The starting nanobody covered a patch of the polyhydroxyalkanoic acid system protein where the two ends of the chain meet: the N-terminal strand, the loop after it, and the tip of the C-terminal helix. Every structure here was predicted, and every outcome was inferred from those predictions rather than measured.

Target: MARISVERNHDLGKEAAREKADKLAQKLSEQYGLEPQWSGDTLNLKRSGVKGAVHVSDDLIRVDVELGLMMSAMSGMIKAEIEKALDKALV

Starting nanobody: QLQLVESGGGLVQAGGSMRLSCAASGFPFIEGQGWHRQAPGKQRELVAKIHGGRIYLDDSVKGRFTISRDNTKNTVYLQMNSLKVEDTAVYYCAALEYSGYEYELYWGQGTQVTVSS

Folding the sequences together gives this model.
């Protein structure tokens, strides 16, 4: 089991940051079959073998991903992709 | 392709000042430029940016750091005053460029800032 945590501060405010998280979730749902669900200010994303959460606040966003054994060898590559996506979204 | 060249880093005593520069190549259409930093064992954080004419400063640097841009040189500056040991990090310039097609985010190579007590 591999765990990924990527955290970035931002100046967008919570509403704009939620909108960015929503757009990312829509793309991930279409591409990878992840099932998005908001719970308060956390966007949960799941499917078999992958459990993700995007935590949104006024000045911080954190992405936590838990990978099952079959995907854990890819954790470095997945973390790098998450970092790229967050950095572009939060500019 | 946009290239960003940072300069100005180095070693400085706590309480001192330092100015970082970030020059962008060519005549790009840049919507925003800013500075991020990453300390050892920590994740990268936004320090300051200019986007659409608005200036943003992280709360940890307000009153100590100033960001400015010289449009004639396509250069962004980060003036860092009253430096603290916790400001020690690699500082990265970032720029959001419109390529005529889409926006792309570019990063400089980073410049080390070390604040000694």
């Amino acid at each position: 089991m591999a765990r990924i945590s990527v955290e970035r501060n931002h100046d967008l405010g919570k509403e704009a940051a939620r909108e960015k998280a929503d757009k990312l979730a829509q793309k991930l749902s279409e591409q990878y079959g992840l099932e998005p669900q908001w719970s308060g200010d956390t966007l949960n994303l799941k499917r078999s073998g992958v459990k993700g959460a995007v935590h949104v606040s006024d000045d911080l966003i954190r992405v936590d991903v838990e990978l099952g054994l079959m995907m854990s060898a890819m954790s470095g590559m997945i973390k790098a992709e998450i970092e790229k996506a967050l950095d572009k979204a939060l500019v | 392709q946009l290239q960003l060249v940072e300069s100005g880093g180095g070693l400085v005593q706590a309480g001192g000042s330092m100015r970082l520069s970030c020059a962008a190549s060519g005549f790009p259409f840049i919507e925003g430029q800013g500075w991020h930093r990453q300390a050892p064992g920590k994740q990268r954080e936004l320090v300051a940016k200019i986007h659409g004419g608005r200036i943003y400063l992280d709360d940890s640097v307000k009153g100590r750091f100033t960001i400015s841009r010289d449009n004639t040189k396509n250069t962004v500056y980060l003036q860092m005053n009253s430096l603290k040991v916790e400001d020690t990090a690699v500082y990265y310039c970032a720029a959001l460029e419109y390529s005529g097609y889409e926006y792309e985010l570019y990063w400089g190579q980073g410049t080390q800032v070390t604040v000694s007590s």

Numbering is sequential along each chain, without an antibody scheme. In the binder's framework, Q43 and L46 hydrogen-bonded to the target strand, while R44 and W107 met target D87. From CDR2, K49 and Y56 contacted target D11, and D58 reached target N9. From CDR3, L96 and L105 rested against the target's last residue, V91. Each trial mutated the parent, meaning the best binder so far.

## Trial 1: P28I + L96Y

P28I + L96Y gave a large predicted loss. P28, in CDR1, had no stable target contact, while L96 lay against target V91. The variant could not be placed confidently. Tyrosine adds bulk and a hydroxyl, and removing proline can loosen a loop, so either mutation could have been responsible.

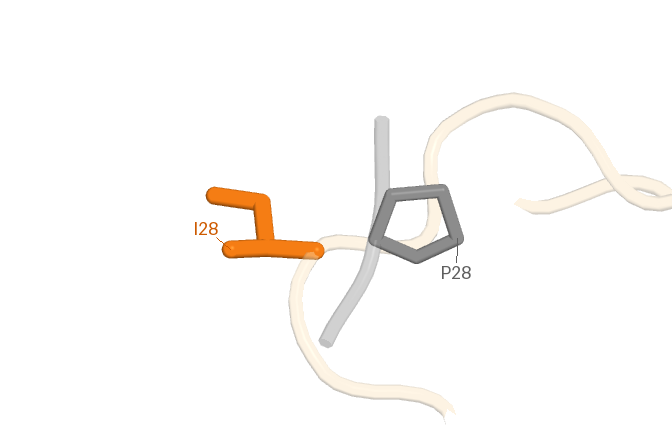
P28I on the parent's pose, with the old side chain gray and the new one orange; target residues, blue in close-ups, are too distant to appear. The close-ups each come from a single predicted structure, whose polar contacts are dashed; the text goes by what most predictions agree on, which may be fewer bonds.

## Trial 2: L96W

L96W alone ranked far worse. Leucine had given target V91 a compact hydrophobic partner, and with tryptophan no reliable complex emerged. The large indole may have been hard to accommodate in this particular parent.

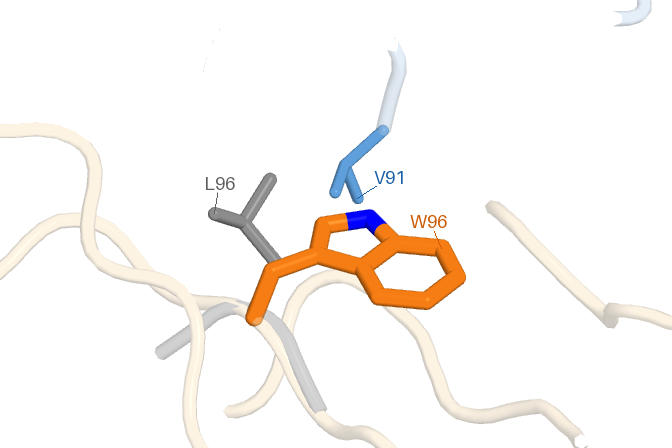
L96W on the parent's pose, beside target V91.

## Trial 3: L96I

L96I was predicted to boost binding greatly and became the parent. Isoleucine kept the contact with target V91, and binder H51 and Y103 now touched that valine too. Leucine and isoleucine are the same size but branch differently, so the new shape probably helped neighboring side chains close around it.

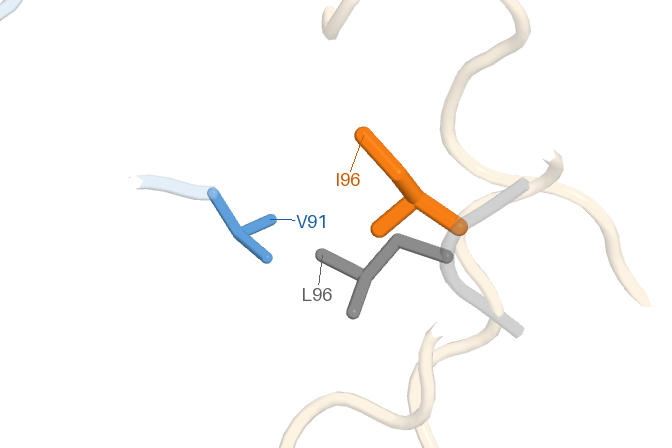
L96I beside target V91.

## Trial 4: G53D + I96W

G53D + I96W was expected to reduce affinity sharply. G53, in CDR2, had no consistent target partner, whereas I96 belonged to the cluster around target V91. The variant's position was uncertain. This resembled trial 2, although the added charge and lost flexibility at 53 could also have mattered.

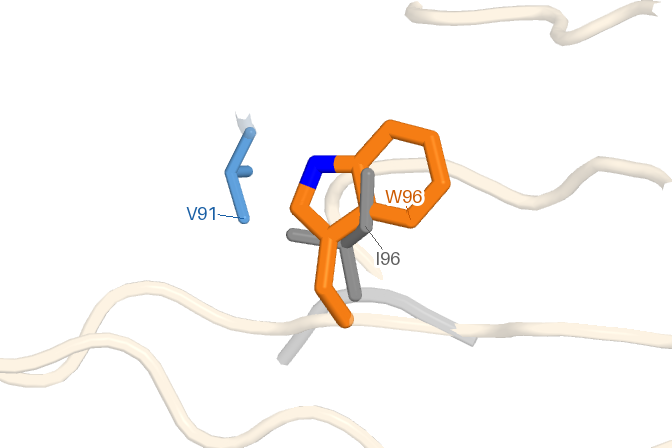
I96W and target V91, shown on the parent's pose.

## Trial 5: E104Y

A large predicted loss followed E104Y. In the parent, this CDR3 glutamate formed a salt bridge with target K88. Neutral tyrosine cannot replace that charge pairing, which may be part of why no convincing complex appeared.

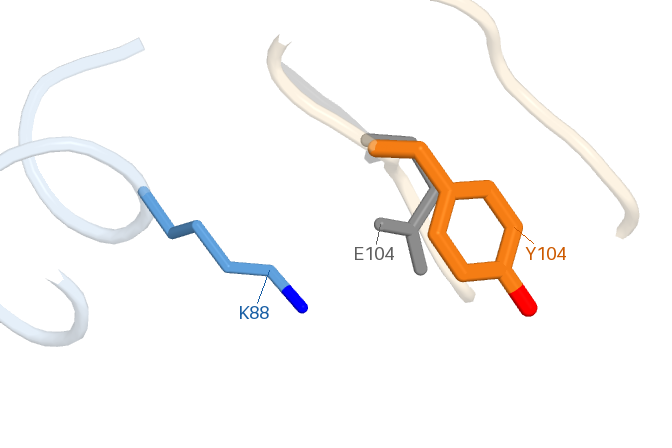
E104Y on the parent's pose, near target K88.

## Trial 6: D58T + I96W

D58T + I96W ranked better, and both mutations were carried forward. W96 took over the contact with target V91, while binder H51 loosened its own. D58 had hydrogen-bonded to target N9, which the neutral T58 only grazed. These contacts do not explain the gain.

The useful comparison is trial 2, whose variant differed from this one only at position 58. Tryptophan fared badly with D58 and well with T58, so its value depended on a second site. D58T was never tried with isoleucine at 96.

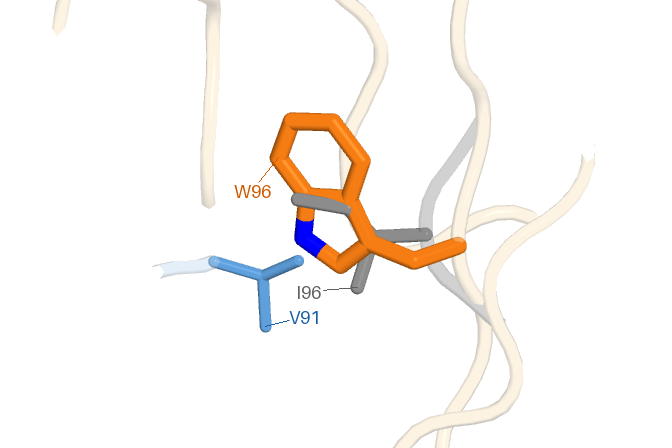
I96W beside target V91.

## Trial 7: W96F

W96F was predicted to diminish binding, so W96 stayed. Phenylalanine still lay against target V91, but the salt bridge from binder R44 to target D87 disappeared. The smaller ring may have shifted how the framework sat against the helix.

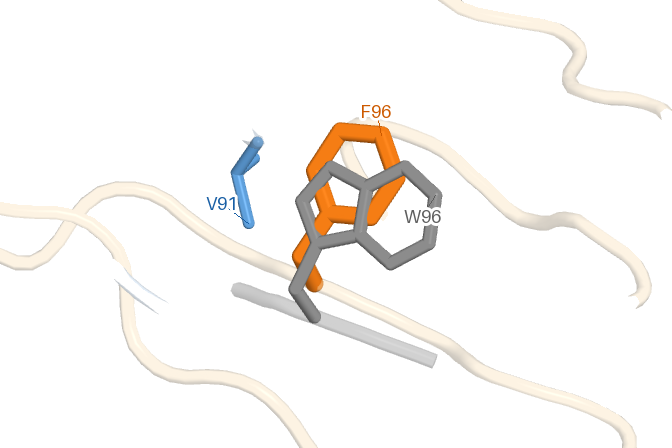
W96F next to target V91.

## Trial 8: Y103R

With Y103R, the design ranked far worse. The CDR3 tyrosine had helped cover target V91, and the arginine variant had no dependable placement. A flexible, charged side chain was probably a poor substitute for an aromatic ring against valine.

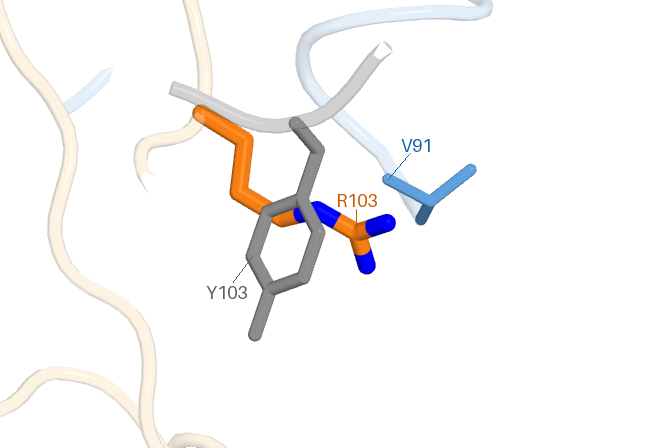
Y103R with target V91.

## Trial 9: K49Y

K49Y was expected to reduce affinity substantially. Lysine had formed a salt bridge with D11 in the target loop. Tyrosine removed the positive charge and added a rigid ring, and either change might explain why the complex could no longer be modelled confidently.

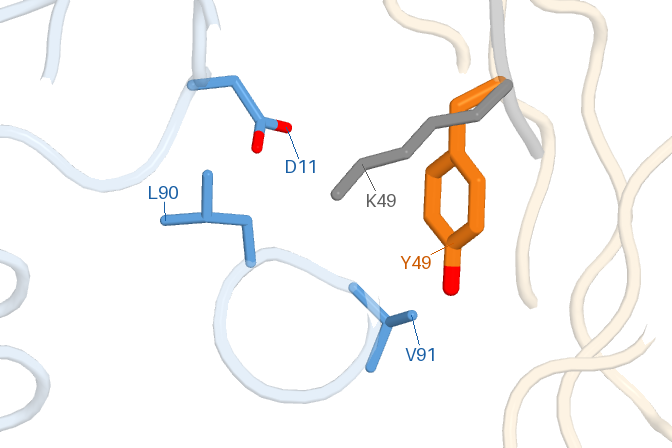
K49Y on the parent's pose, with target D11, L90 and V91.

## Trial 10: I30S + W96Y

I30S + W96Y produced a steep predicted loss. I30, in CDR1, made no lasting target contact, while W96 covered target V91. No clear binding arrangement remained. Both variants containing Y96 fared badly, but each also carried a CDR1 mutation, so tyrosine could not be singled out.

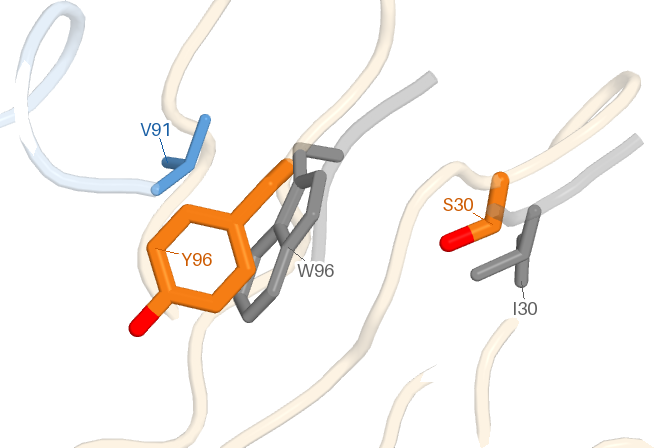
I30S + W96Y on the parent's pose, with target V91.

## Trial 11: L105I

L105I ranked much worse. L105 had nestled against target D87, K88 and V91, and the variant's contacts could not be established. The swap that helped at 96 thus hurt here, perhaps because branching next to the backbone did not suit this surface or the loop's shape.

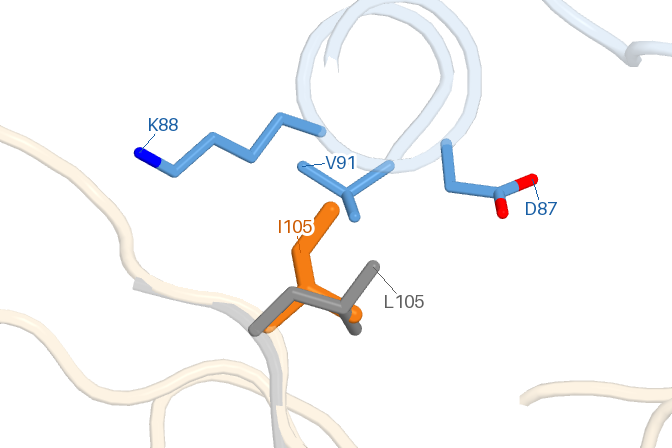
L105I on the parent's pose, facing target D87, K88 and V91.

## Trial 12: L105E

L105E was predicted to diminish binding severely. Leucine's fit against the helix tip gave way to an unresolved interface. Glutamate might in principle pair with target K88, but it would also bring negative charge near target D87. Together with L105I, this suggested a need for both leucine's shape and its nonpolar character.

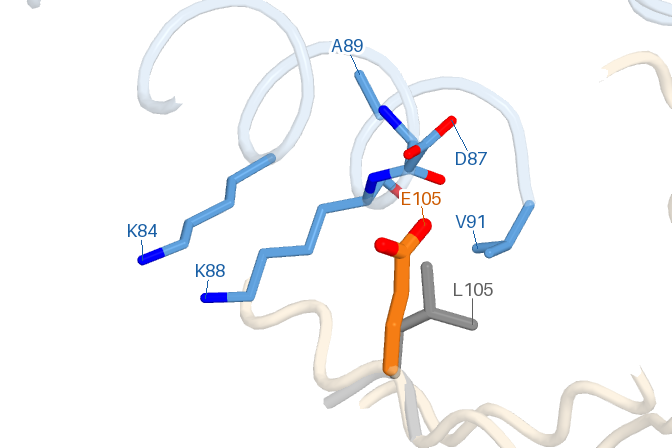
L105E on the parent's pose, among target K84, D87, K88, A89 and V91.

## Trial 13: E104Y

E104Y, now in the parent carrying T58 and W96, again gave a large predicted loss. Here E104 only brushed target K88, yet the variant still lacked a credible placement. A broken salt bridge therefore could not be the whole explanation. The glutamate may have supported the loop's conformation or the broader charge balance.

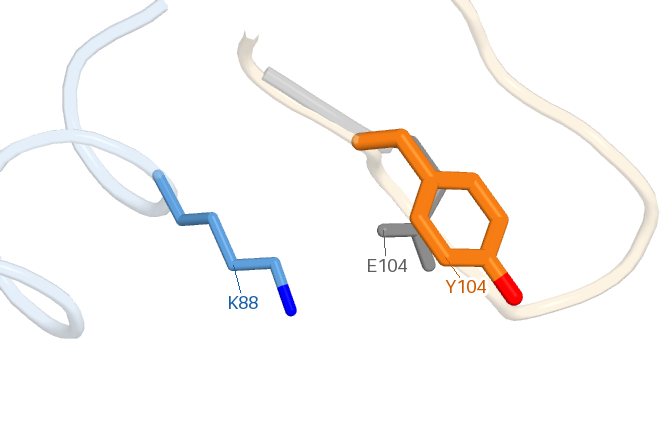
E104Y and target K88, shown on the parent's pose.

## Trial 14: K49M

Affinity was expected to fall sharply with K49M. Methionine is about as long and flexible as lysine but cannot form its salt bridge with target D11, and no trustworthy complex resulted. Alongside K49Y, this pointed to the positive charge as the likely requirement.

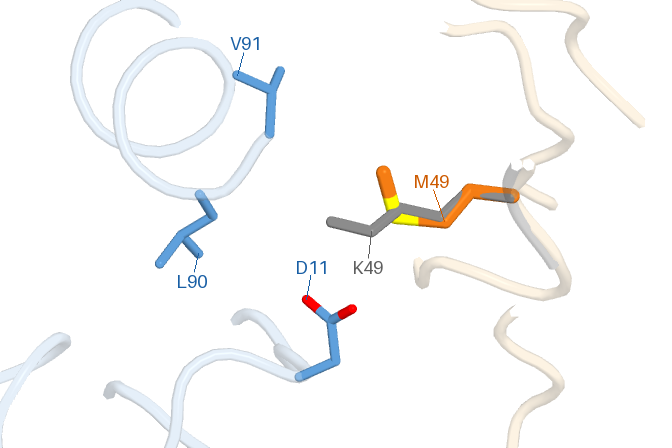
K49M on the parent's pose, near target D11, L90 and V91.

## Trial 15: H51S + L105E

H51S + L105E ranked far below the parent. H51, in CDR2, had only skimmed target V91, while L105 sat against the helix tip. The new contacts were uncertain. L105E had already been damaging alone, so little could be learned about the smaller serine at 51.

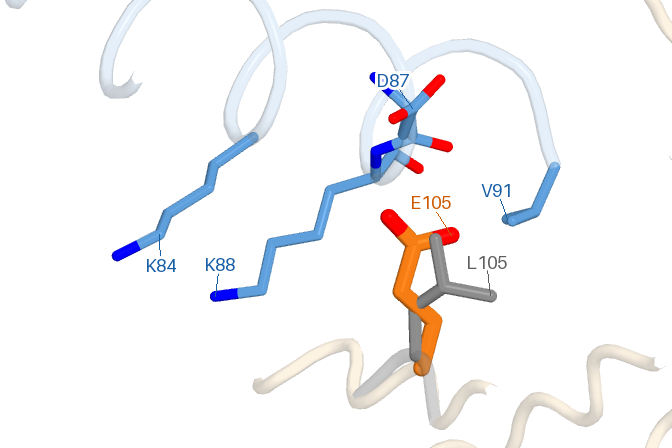
L105E on the parent's pose, with target K84, D87, K88 and V91.

## Trial 16: E104A

E104A brought a heavy predicted loss. The parent's faint contact with target K88 does not explain why this variant could not be reliably positioned. Since small alanine and large tyrosine both fared badly, losing glutamate probably mattered more than the replacement's size.

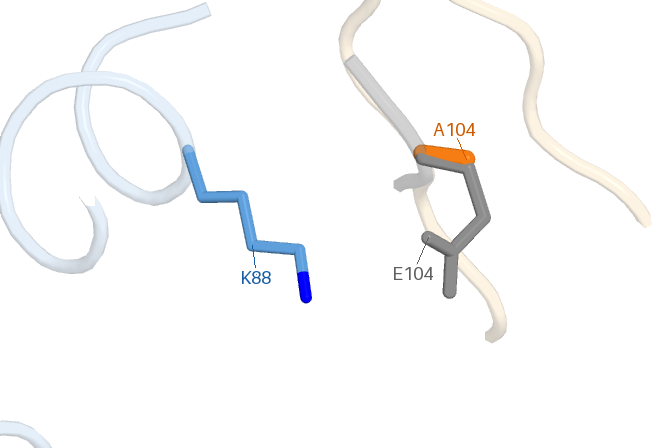
E104A on the parent's pose, beside target K88.

## What the predictions favor

The best design came from trial 6 and carried D58T + L96W relative to the start. It ranked far better than the starting nanobody, with a moderately confident predicted interface.

Final nanobody: QLQLVESGGGLVQAGGSMRLSCAASGFPFIEGQGWHRQAPGKQRELVAKIHGGRIYLTDSVKGRFTISRDNTKNTVYLQMNSLKVEDTAVYYCAAWEYSGYEYELYWGQGTQVTVSS

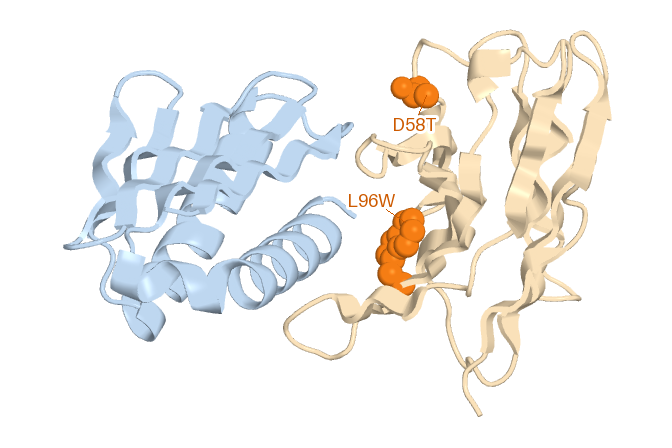
The final complex, with the target pale blue, the binder pale orange and side chains that differ from the start as orange spheres.

The predictions favor a hydrophobic cluster around target V91, built from binder Y103, L105 and position 96. Isoleucine suited 96 alongside D58, while tryptophan ranked best but did well only with T58.

Around that cluster, they favor complementary charges: a positive side chain at binder 49 for target D11, and glutamate at binder 104 near target K88. The final model also paired binder R44 with target D87, and binder E102 with target K27 and K88. Binder Q43 hydrogen-bonded to target S5, E7 and R8, the backbone of binder L46 bonded to target N9, and binder W107 leaned on target D87. Those five binder positions were never mutated, so their importance rests on contacts alone.

The changes to avoid are neutralizing binder K49 or E104, putting charge at 103 or 105, and shrinking W96 to phenylalanine. Even swapping leucine for isoleucine needs checking at each site, since it gave a large predicted gain at 96 and a large predicted loss at 105.